# Redesigning a nanobody against a response regulator receiver

The target is a response regulator receiver from Alphaproteobacteria, possibly one domain of a larger protein. The site is a largely helical surface where hydrophobic side chains lie among acidic ones.

Target: MAQVAVVSAVLIVEDEVFTREMAKMLVEEWGYHAHSASDADEAFAVLRSQTPINVLFTDIYLKKQVLGGLDVAREAVRRWPDIRVLYTTGNAASETLREQFVPGAGFIPKPYSPDQLKAALDGLTVQ

Starting nanobody: QVQLQESGGGLVQPGGSLRLSCAASGSISDVAIVGWYRQAPGKQREPVAISINPDRLLYAEPVKGRFTISRDNAQNKVYLQMNSLKPEDTAVYYCWLLYRESGSSSWGQGTQVTVSS

Predicted structure:
């Protein structure tokens, strides 16, 4: 029997504990392998490790680094060129802000429903 | 696909208690996550309490220590015990389930909770 390791790994970057833990629980239940980070520095540590990441799900604004999610996304694409990126924010995502997104990134507003997150992740990983 | 119906909402004074119930039309033993969301007037629906059967409970910060989620698989029901209610808890409360096998979810129709003098 062949072992098929087709489990997409998701890095969740979120500074709020309830939101981070809920996202982790949801993506694990949907069959993804979840990693989490509470700030940009933790996210960089994961991205620089040997663990492949297929999807970055990041808050744009992080408490310690304003627009830190944009920096994390740029590093993610540099390290993992095929990585897919999903942004989230509770603030308005202006056209100027969206111009700073990595190409092909998705977006969901906060608060998001489980259905919104699932649809966004599935759309990024089944292509 | 089970259908969900909430009950137990109503008008209550500040400091009071309510117990919300969510009746499922079928078995909930295969459910991975149960939860309660709420939507206040003019706001978006937000998560309040989440449970993975049987182990982990998560509560939004405004309700920690006041709300308790639980489930009764024999009766196919999910509960939210709400104590020390405040006016800011006024909202429509929705039951929600996530199925392990399909990854799909179900939402209830909602029950109104109003906390007012």
């Amino acid at each position: 029997m062949a072992q098929v390791a087709v489990v997409s790994a998701v890095l969740i970057v979120e500074d709020e504990v309830f939101t981070r833990e809920m996202a982790k629980m949801l993506v694990e239940e949907w069959g993804y392998h979840a990693h989490s980070a509470s700030d940009a520095d933790e996210a960089f540590a994961v991205l620089r490790s040997q663990t492949p990441i297929n999807v970055l799900f990041t808050d744009i604004y992080l408490k310690k680094q304003v627009l830190g999610g944009l920096d994390v996304a740029r590093e993610a694409v540099r390290r993992w060129p095929d990585i897919r990126v999903l942004y989230t924010t509770g603030n308005a995502a202006s056209e100027t802000l969206r111009e700073q997104f990595v190409p092909g990134a998705g977006f969901i507003p906060k608060p998001y429903s489980p259905d919104q997150l699932k649809a966004a992740l599935d759309g990024l990983t089944v292509q | 696909q089970v259908q969900l119906q909430e009950s137990g909402g109503g008008l209550v004074q500040p400091g009071g208690s309510l117990r919300l119930s969510c009746a499922a039309s079928g078995s909930i033993s295969d459910v991975a996550i149960v939860g309660w969301y709420r939507q206040a007037p003019g706001k978006q629906r937000e998560p309040v309490a989440i449970s993975i059967n049987p182990d982990r409970l998560l509560y939004a910060e405004p309700v920690k220590g006041r709300f308790t989620i639980s489930r009764d698989n024999a009766q196919n029901k999910v509960y939210l015990q709400m104590n020390s209610l405040k006016p800011e808890d006024t909202a429509v409360y929705y039951c929600w389930l996530l199925y392990r096998e399909s990854g799909s979810s179900s939402w209830g129709q909602g029950t109104q909770v109003t906390v007012s003098s």

Numbering runs sequentially along each chain, not by an antibody scheme. The site includes target F18, M22, M25, L26 and P114, with acidic E21, E29 and D115. Every change is to the binder, and each mutant is compared with the parent, the best design so far. All structures and outcomes are computed, and none has been confirmed by experiment.

## G103L+S104A

Problem: In CDR3, G103 hydrogen-bonds through its backbone to target W30, while S104 has no lasting contact. What does G103L+S104A do?

Solution: Predicted affinity rises, and this mutant becomes the parent. L103 only grazes target E29 and A104 stays free. Binder I33 gains target L26, but the hydrogen bonds to target W30 and D115 disappear. These contacts do not clearly explain the gain.

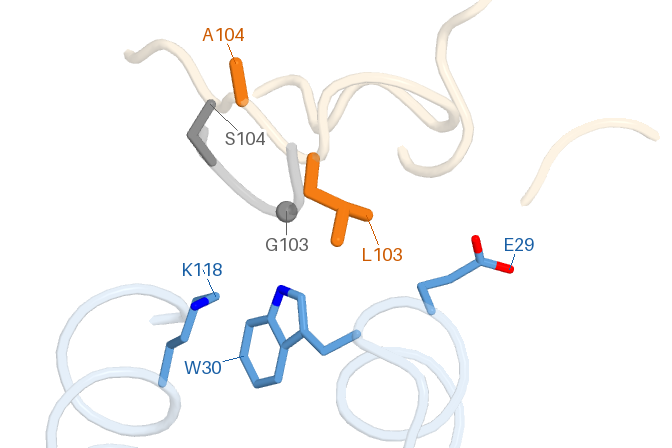
G103L+S104A near target E29, W30 and K118, with old side chains gray, new ones orange and target residues blue. Only one of the repeated predictions is pictured each time, with dashes for its possible hydrogen bonds; the discussion ignores those that don't recur across predictions.

## I50R+L58Q

Problem: In CDR2, I50 rests on target F18 and M22, and L58 on F18, E21 and M25. Can polar side chains serve here?

Solution: The mutant is a far poorer predicted binder, with no reliable pose. Burying polar groups against this greasy patch is probably costly.

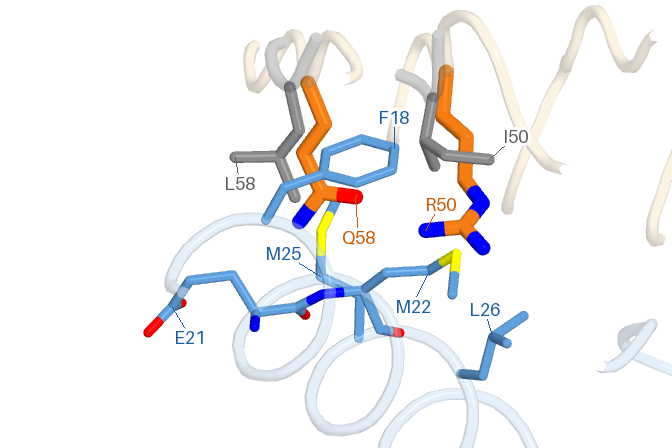
I50R+L58Q overlaid on the parent's pose, near target F18, M22 and M25.

## R56Y+R100F

Problem: R56 in CDR2 forms a salt bridge with target E21 and touches M25; R100 in CDR3 bridges to target E29. What if both become aromatic?

Solution: Predicted affinity falls steeply. Y56 hydrogen-bonds to E21 and F100 lies against E29, but the pose shifts and binder I33 loses target L26 and E29. Giving up both salt bridges together may be the cost.

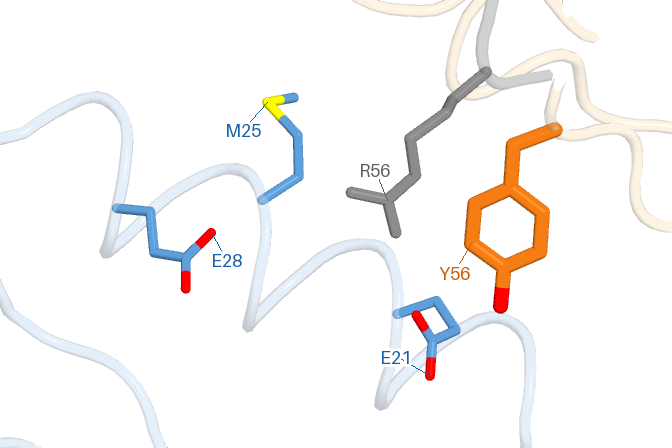
R56Y beside target E21, M25 and E28.

## R56Y+L57I

Problem: R56 pairs with target E21, while its neighbor L57 has no steady contact. How does R56Y+L57I fare?

Solution: By the model, it is much less likely to bind. Y56 again hydrogen-bonds to E21, I57 stays free, and a similar shift strips the same contacts from binder I33. The shared R56Y is a suspect, though neither mutant isolates it.

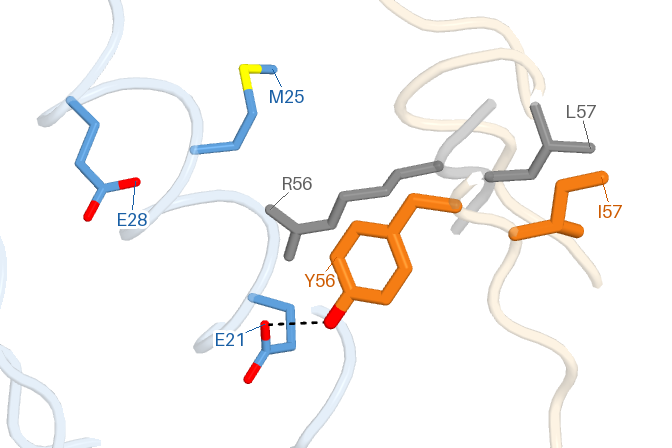
R56Y+L57I near target E21, M25 and E28.

## I50Y

Problem: I50 touches target F18 and M22. What happens with a larger, aromatic side chain?

Solution: This is a better predicted binder and the new parent. Y50 gives up F18 but spans M22, M25 and L26, so its ring plausibly covers more hydrophobic surface.

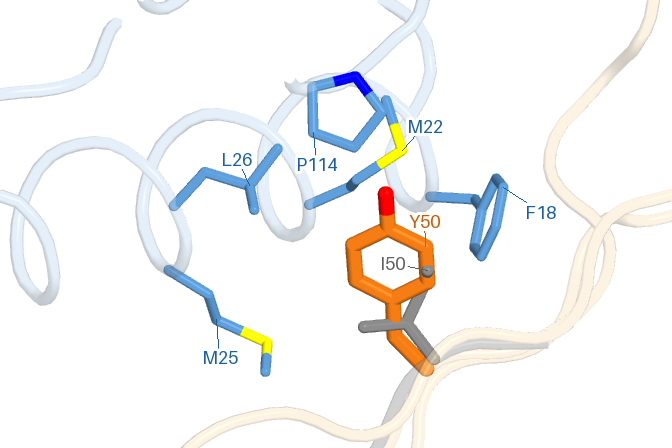
I50Y among target F18, M22, M25 and L26.

## S105I

Problem: S105 in CDR3 only brushes target D115. What does isoleucine do there?

Solution: Predicted affinity falls, even though I105 packs against target P114 and D115 and binder Y37 gains contacts. A nonpolar group may hinder the hydration of D115's charge. More contact need not mean a better interface.

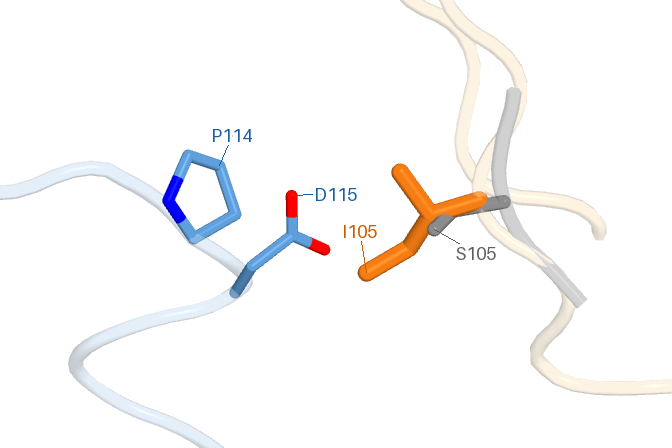
S105I beside target P114 and D115.

## Y50R+Y59G

Problem: Y50 covers target M22, M25 and L26, while Y59 skims F18. What follows from replacing both rings?

Solution: The mutant is far less likely to bind, by the model, which finds no convincing pose. Both mutants carrying R50 behave this way, suggesting that charge suits this patch badly, though G59 could also loosen the binder's strand.

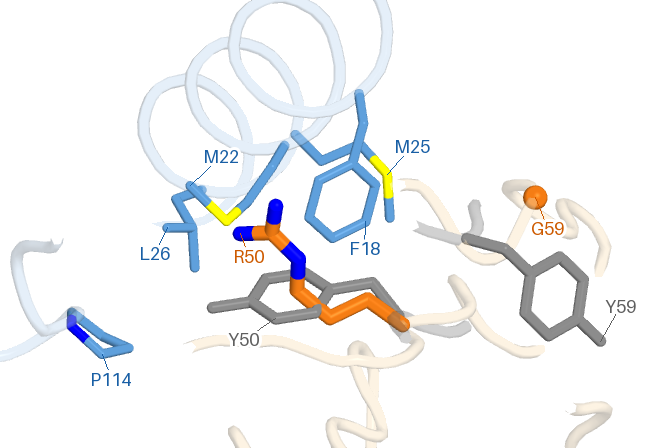
Y50R+Y59G overlaid on the parent's pose, near target F18, M22, M25 and L26.

## Y50G+L98V

Problem: Y50 lies on the hydrophobic patch, and L98 in CDR3 lightly touches target E29 and W30. What if both shrink?

Solution: Predicted affinity drops sharply. The binder adopts a different pose, with G50 scarcely reaching target F18 and V98 on M22. Removing the side chain at 50 probably takes away a central support.

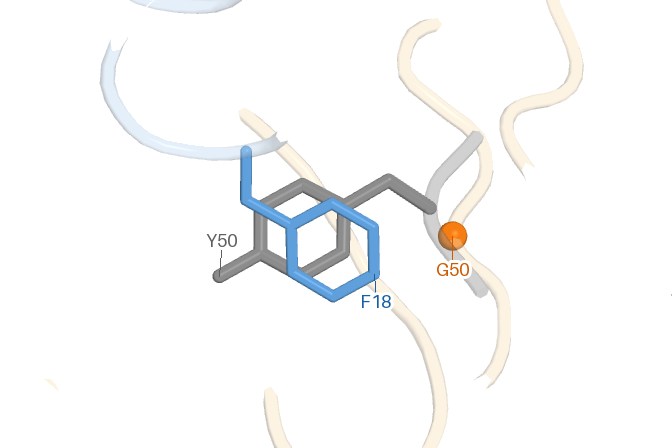
Y50G near target F18, with the parent overlaid on the mutant's pose.

## S51A+Y59V

Problem: In CDR2, S51 has no lasting contact and Y59 skims target F18. Do alanine and valine alter anything?

Solution: Predicted affinity is essentially unchanged, so the parent stays. A51 remains free and V59 still skims F18. Neither position seems to contribute much directly.

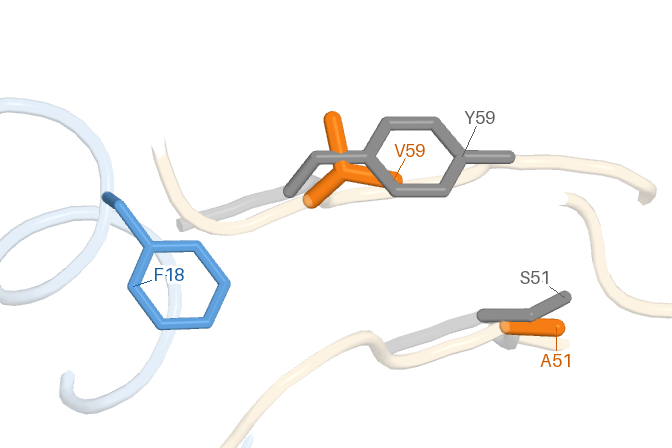
S51A+Y59V near target F18.

## A32R+R100K

Problem: A32 in CDR1 touches target E29, the salt-bridge partner of R100. How does A32R+R100K compare?

Solution: It is a poorer predicted binder. R32 now bridges to E29, but K100 has no steady contact and binder I33 loses target L26. The new bridge merely replaces the old one, perhaps at the expense of nearby packing.

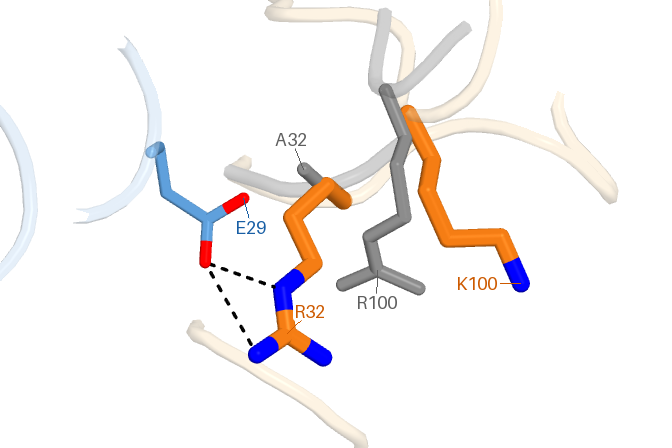
A32R+R100K around target E29.

## R56Y

Problem: R56 forms a salt bridge with target E21. What does tyrosine do by itself in the present parent?

Solution: Predicted affinity holds about level, and the parent is kept. Y56 hydrogen-bonds to E21, so the salt bridge looks dispensable here. The earlier losses with R56Y may reflect its partner changes or the different parent, which had I50.

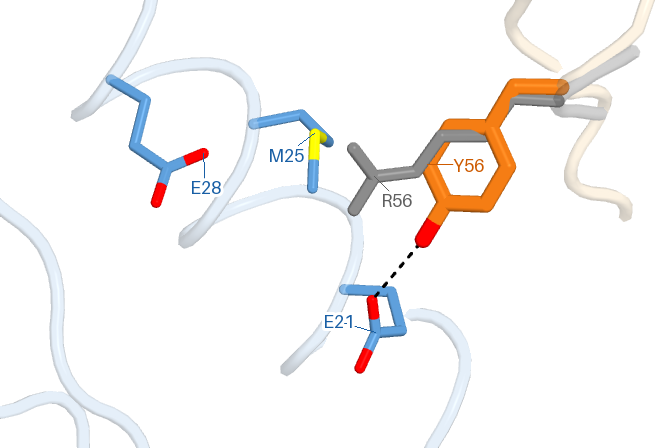
R56Y near target E21, M25 and E28.

## R56L+L58F

Problem: R56 pairs with target E21, and L58 sits against F18, E21 and M25. What does R56L+L58F bring?

Solution: A much poorer predicted binder results, without a dependable pose. Neither new side chain can hydrogen-bond to E21, and F58 may fit awkwardly, but their effects cannot be separated.

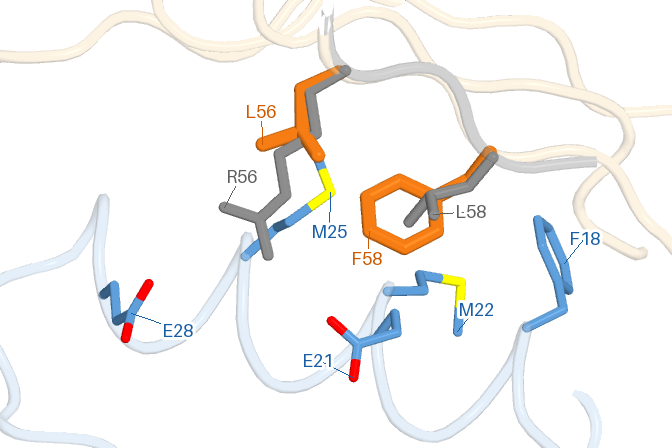
R56L+L58F overlaid on the parent's pose, near target F18, E21 and M25.

## I33S+S51R

Problem: I33 in CDR1 nestles against target M25, L26 and E29, while S51 has no steady partner. What if they become serine and arginine?

Solution: Predicted affinity plunges. Neither new residue holds a contact, and binder R100 loses its bridge to E29. Lost hydrophobic packing at 33 is a likely cause, though bulky R51 could also disturb the binder.

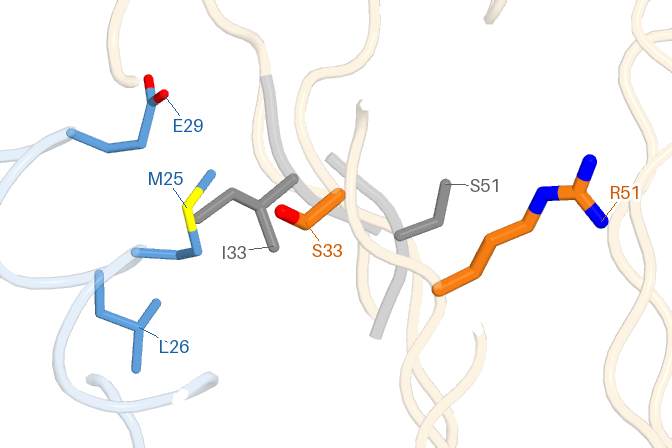
I33S+S51R near target M25, L26 and E29.

## I33V+L58Y

Problem: I33 contacts target M25, L26 and E29; L58 contacts F18, E21 and M25. What comes of trimming one and enlarging the other?

Solution: The model rates binding far less likely and settles on no clear pose. Valine may reach too short a distance, or Y58 may crowd its surroundings; this pair cannot tell us which.

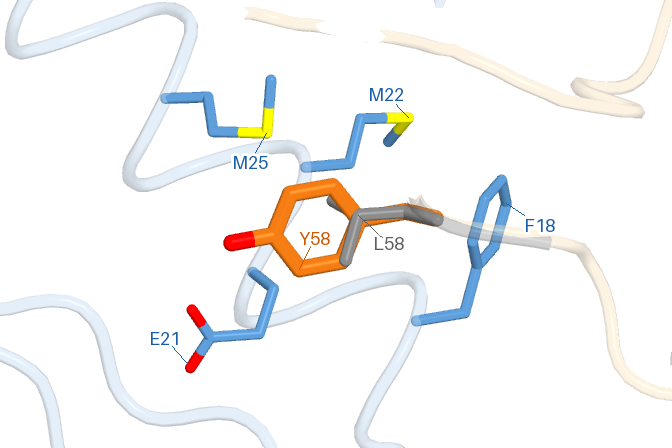
L58Y overlaid on the parent's pose, beside target F18, E21, M22 and M25.

## Y50I+I52K

Problem: Y50 spans target M22, M25 and L26, and I52 in CDR2 touches M25 and E29. What does restoring I50 while adding K52 do?

Solution: Predicted affinity climbs, making this the parent. I50 returns to target F18 and M22, while K52 keeps M25 and forms a salt bridge with E29. Only I52K distinguishes this mutant from the earlier I50 parent, so it earns the credit. Lysine probably suits this boundary because its carbon chain lies on methionine while its charged tip meets glutamate.

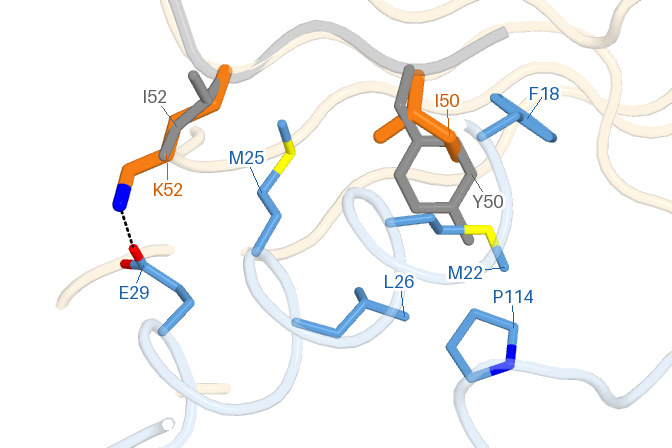
Y50I+I52K near target F18, M22, M25 and E29.

## L58Y+R100K

Problem: L58 now touches target F18, E21, M22 and M25, and R100 bridges to E29. How does L58Y+R100K fare?

Solution: The two designs are comparable predicted binders, and the parent stands. Y58 loses M22 but hydrogen-bonds to E21, while K100 hardly reaches E29. Binder K52 may make the bridge from 100 less necessary. Tyrosine can fit at 58, so its earlier result may reflect I33V or the neighboring Y50.

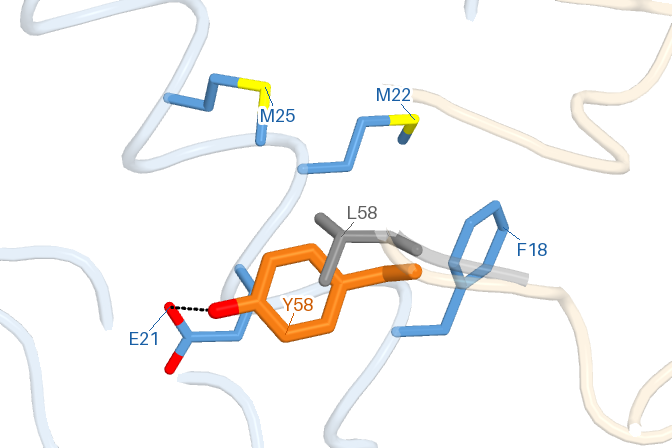
L58Y beside target F18, E21, M22 and M25.

## I50M+R56F

Problem: I50 rests on target F18 and M22, and R56 now just lies against M25. What do methionine and phenylalanine do?

Solution: Predicted affinity barely moves, and neither change is kept. M50 covers M22, M25 and L26, and F56 retains M25. Both apparently supply equivalent nonpolar packing.

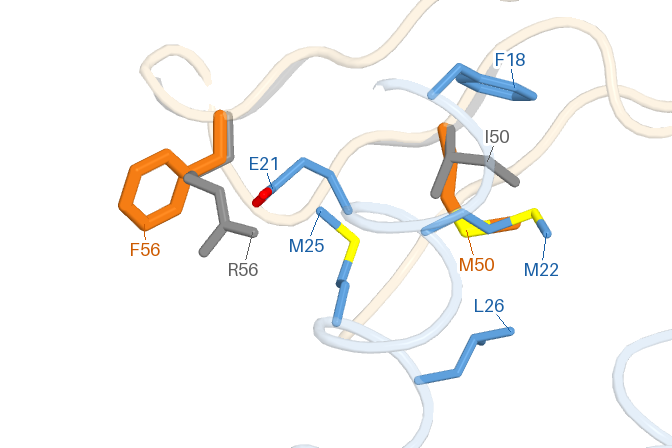
I50M+R56F near target F18, M22, M25 and L26.

## What the target wants

The best design carries G103L+S104A+I52K. It is a far better predicted binder than the starting nanobody, with a confidently modelled interface.

Final nanobody: QVQLQESGGGLVQPGGSLRLSCAASGSISDVAIVGWYRQAPGKQREPVAISKNPDRLLYAEPVKGRFTISRDNAQNKVYLQMNSLKPEDTAVYYCWLLYRESLASSWGQGTQVTVSS

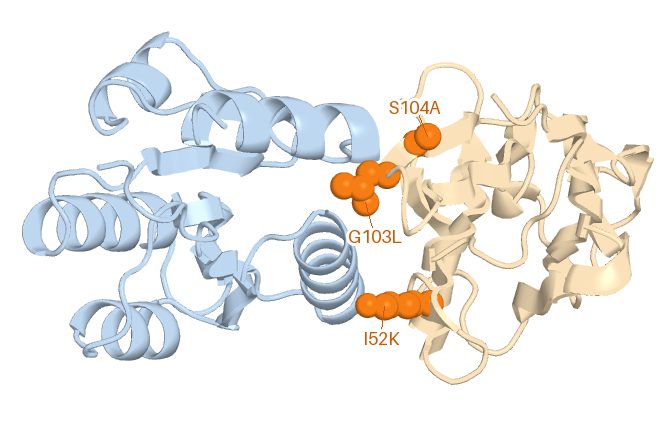
The final complex, with the target pale blue, the binder pale orange and side chains that differ from the start as orange spheres.

The predictions favor hydrophobic cover over target F18, M22, M25 and L26. Binder position 50 accepts isoleucine, tyrosine or methionine, position 58 leucine or, in some settings, tyrosine, and position 33 is best left as isoleucine. Binder P47, W96 and W107, never varied, extend the interface from target F18 to P114 and D115.

At the edge of the patch, the predictions favor positive charge beside target E29, especially binder K52, with R100 alongside. Position 56 is more permissive, accepting aromatic residues in some parents.

They disfavor isoleucine at binder position 105, next to target D115. Mutants with arginine or glycine at 50, glutamine at 58 or a smaller residue at 33 all have much lower predicted affinity, although each also carries a second change.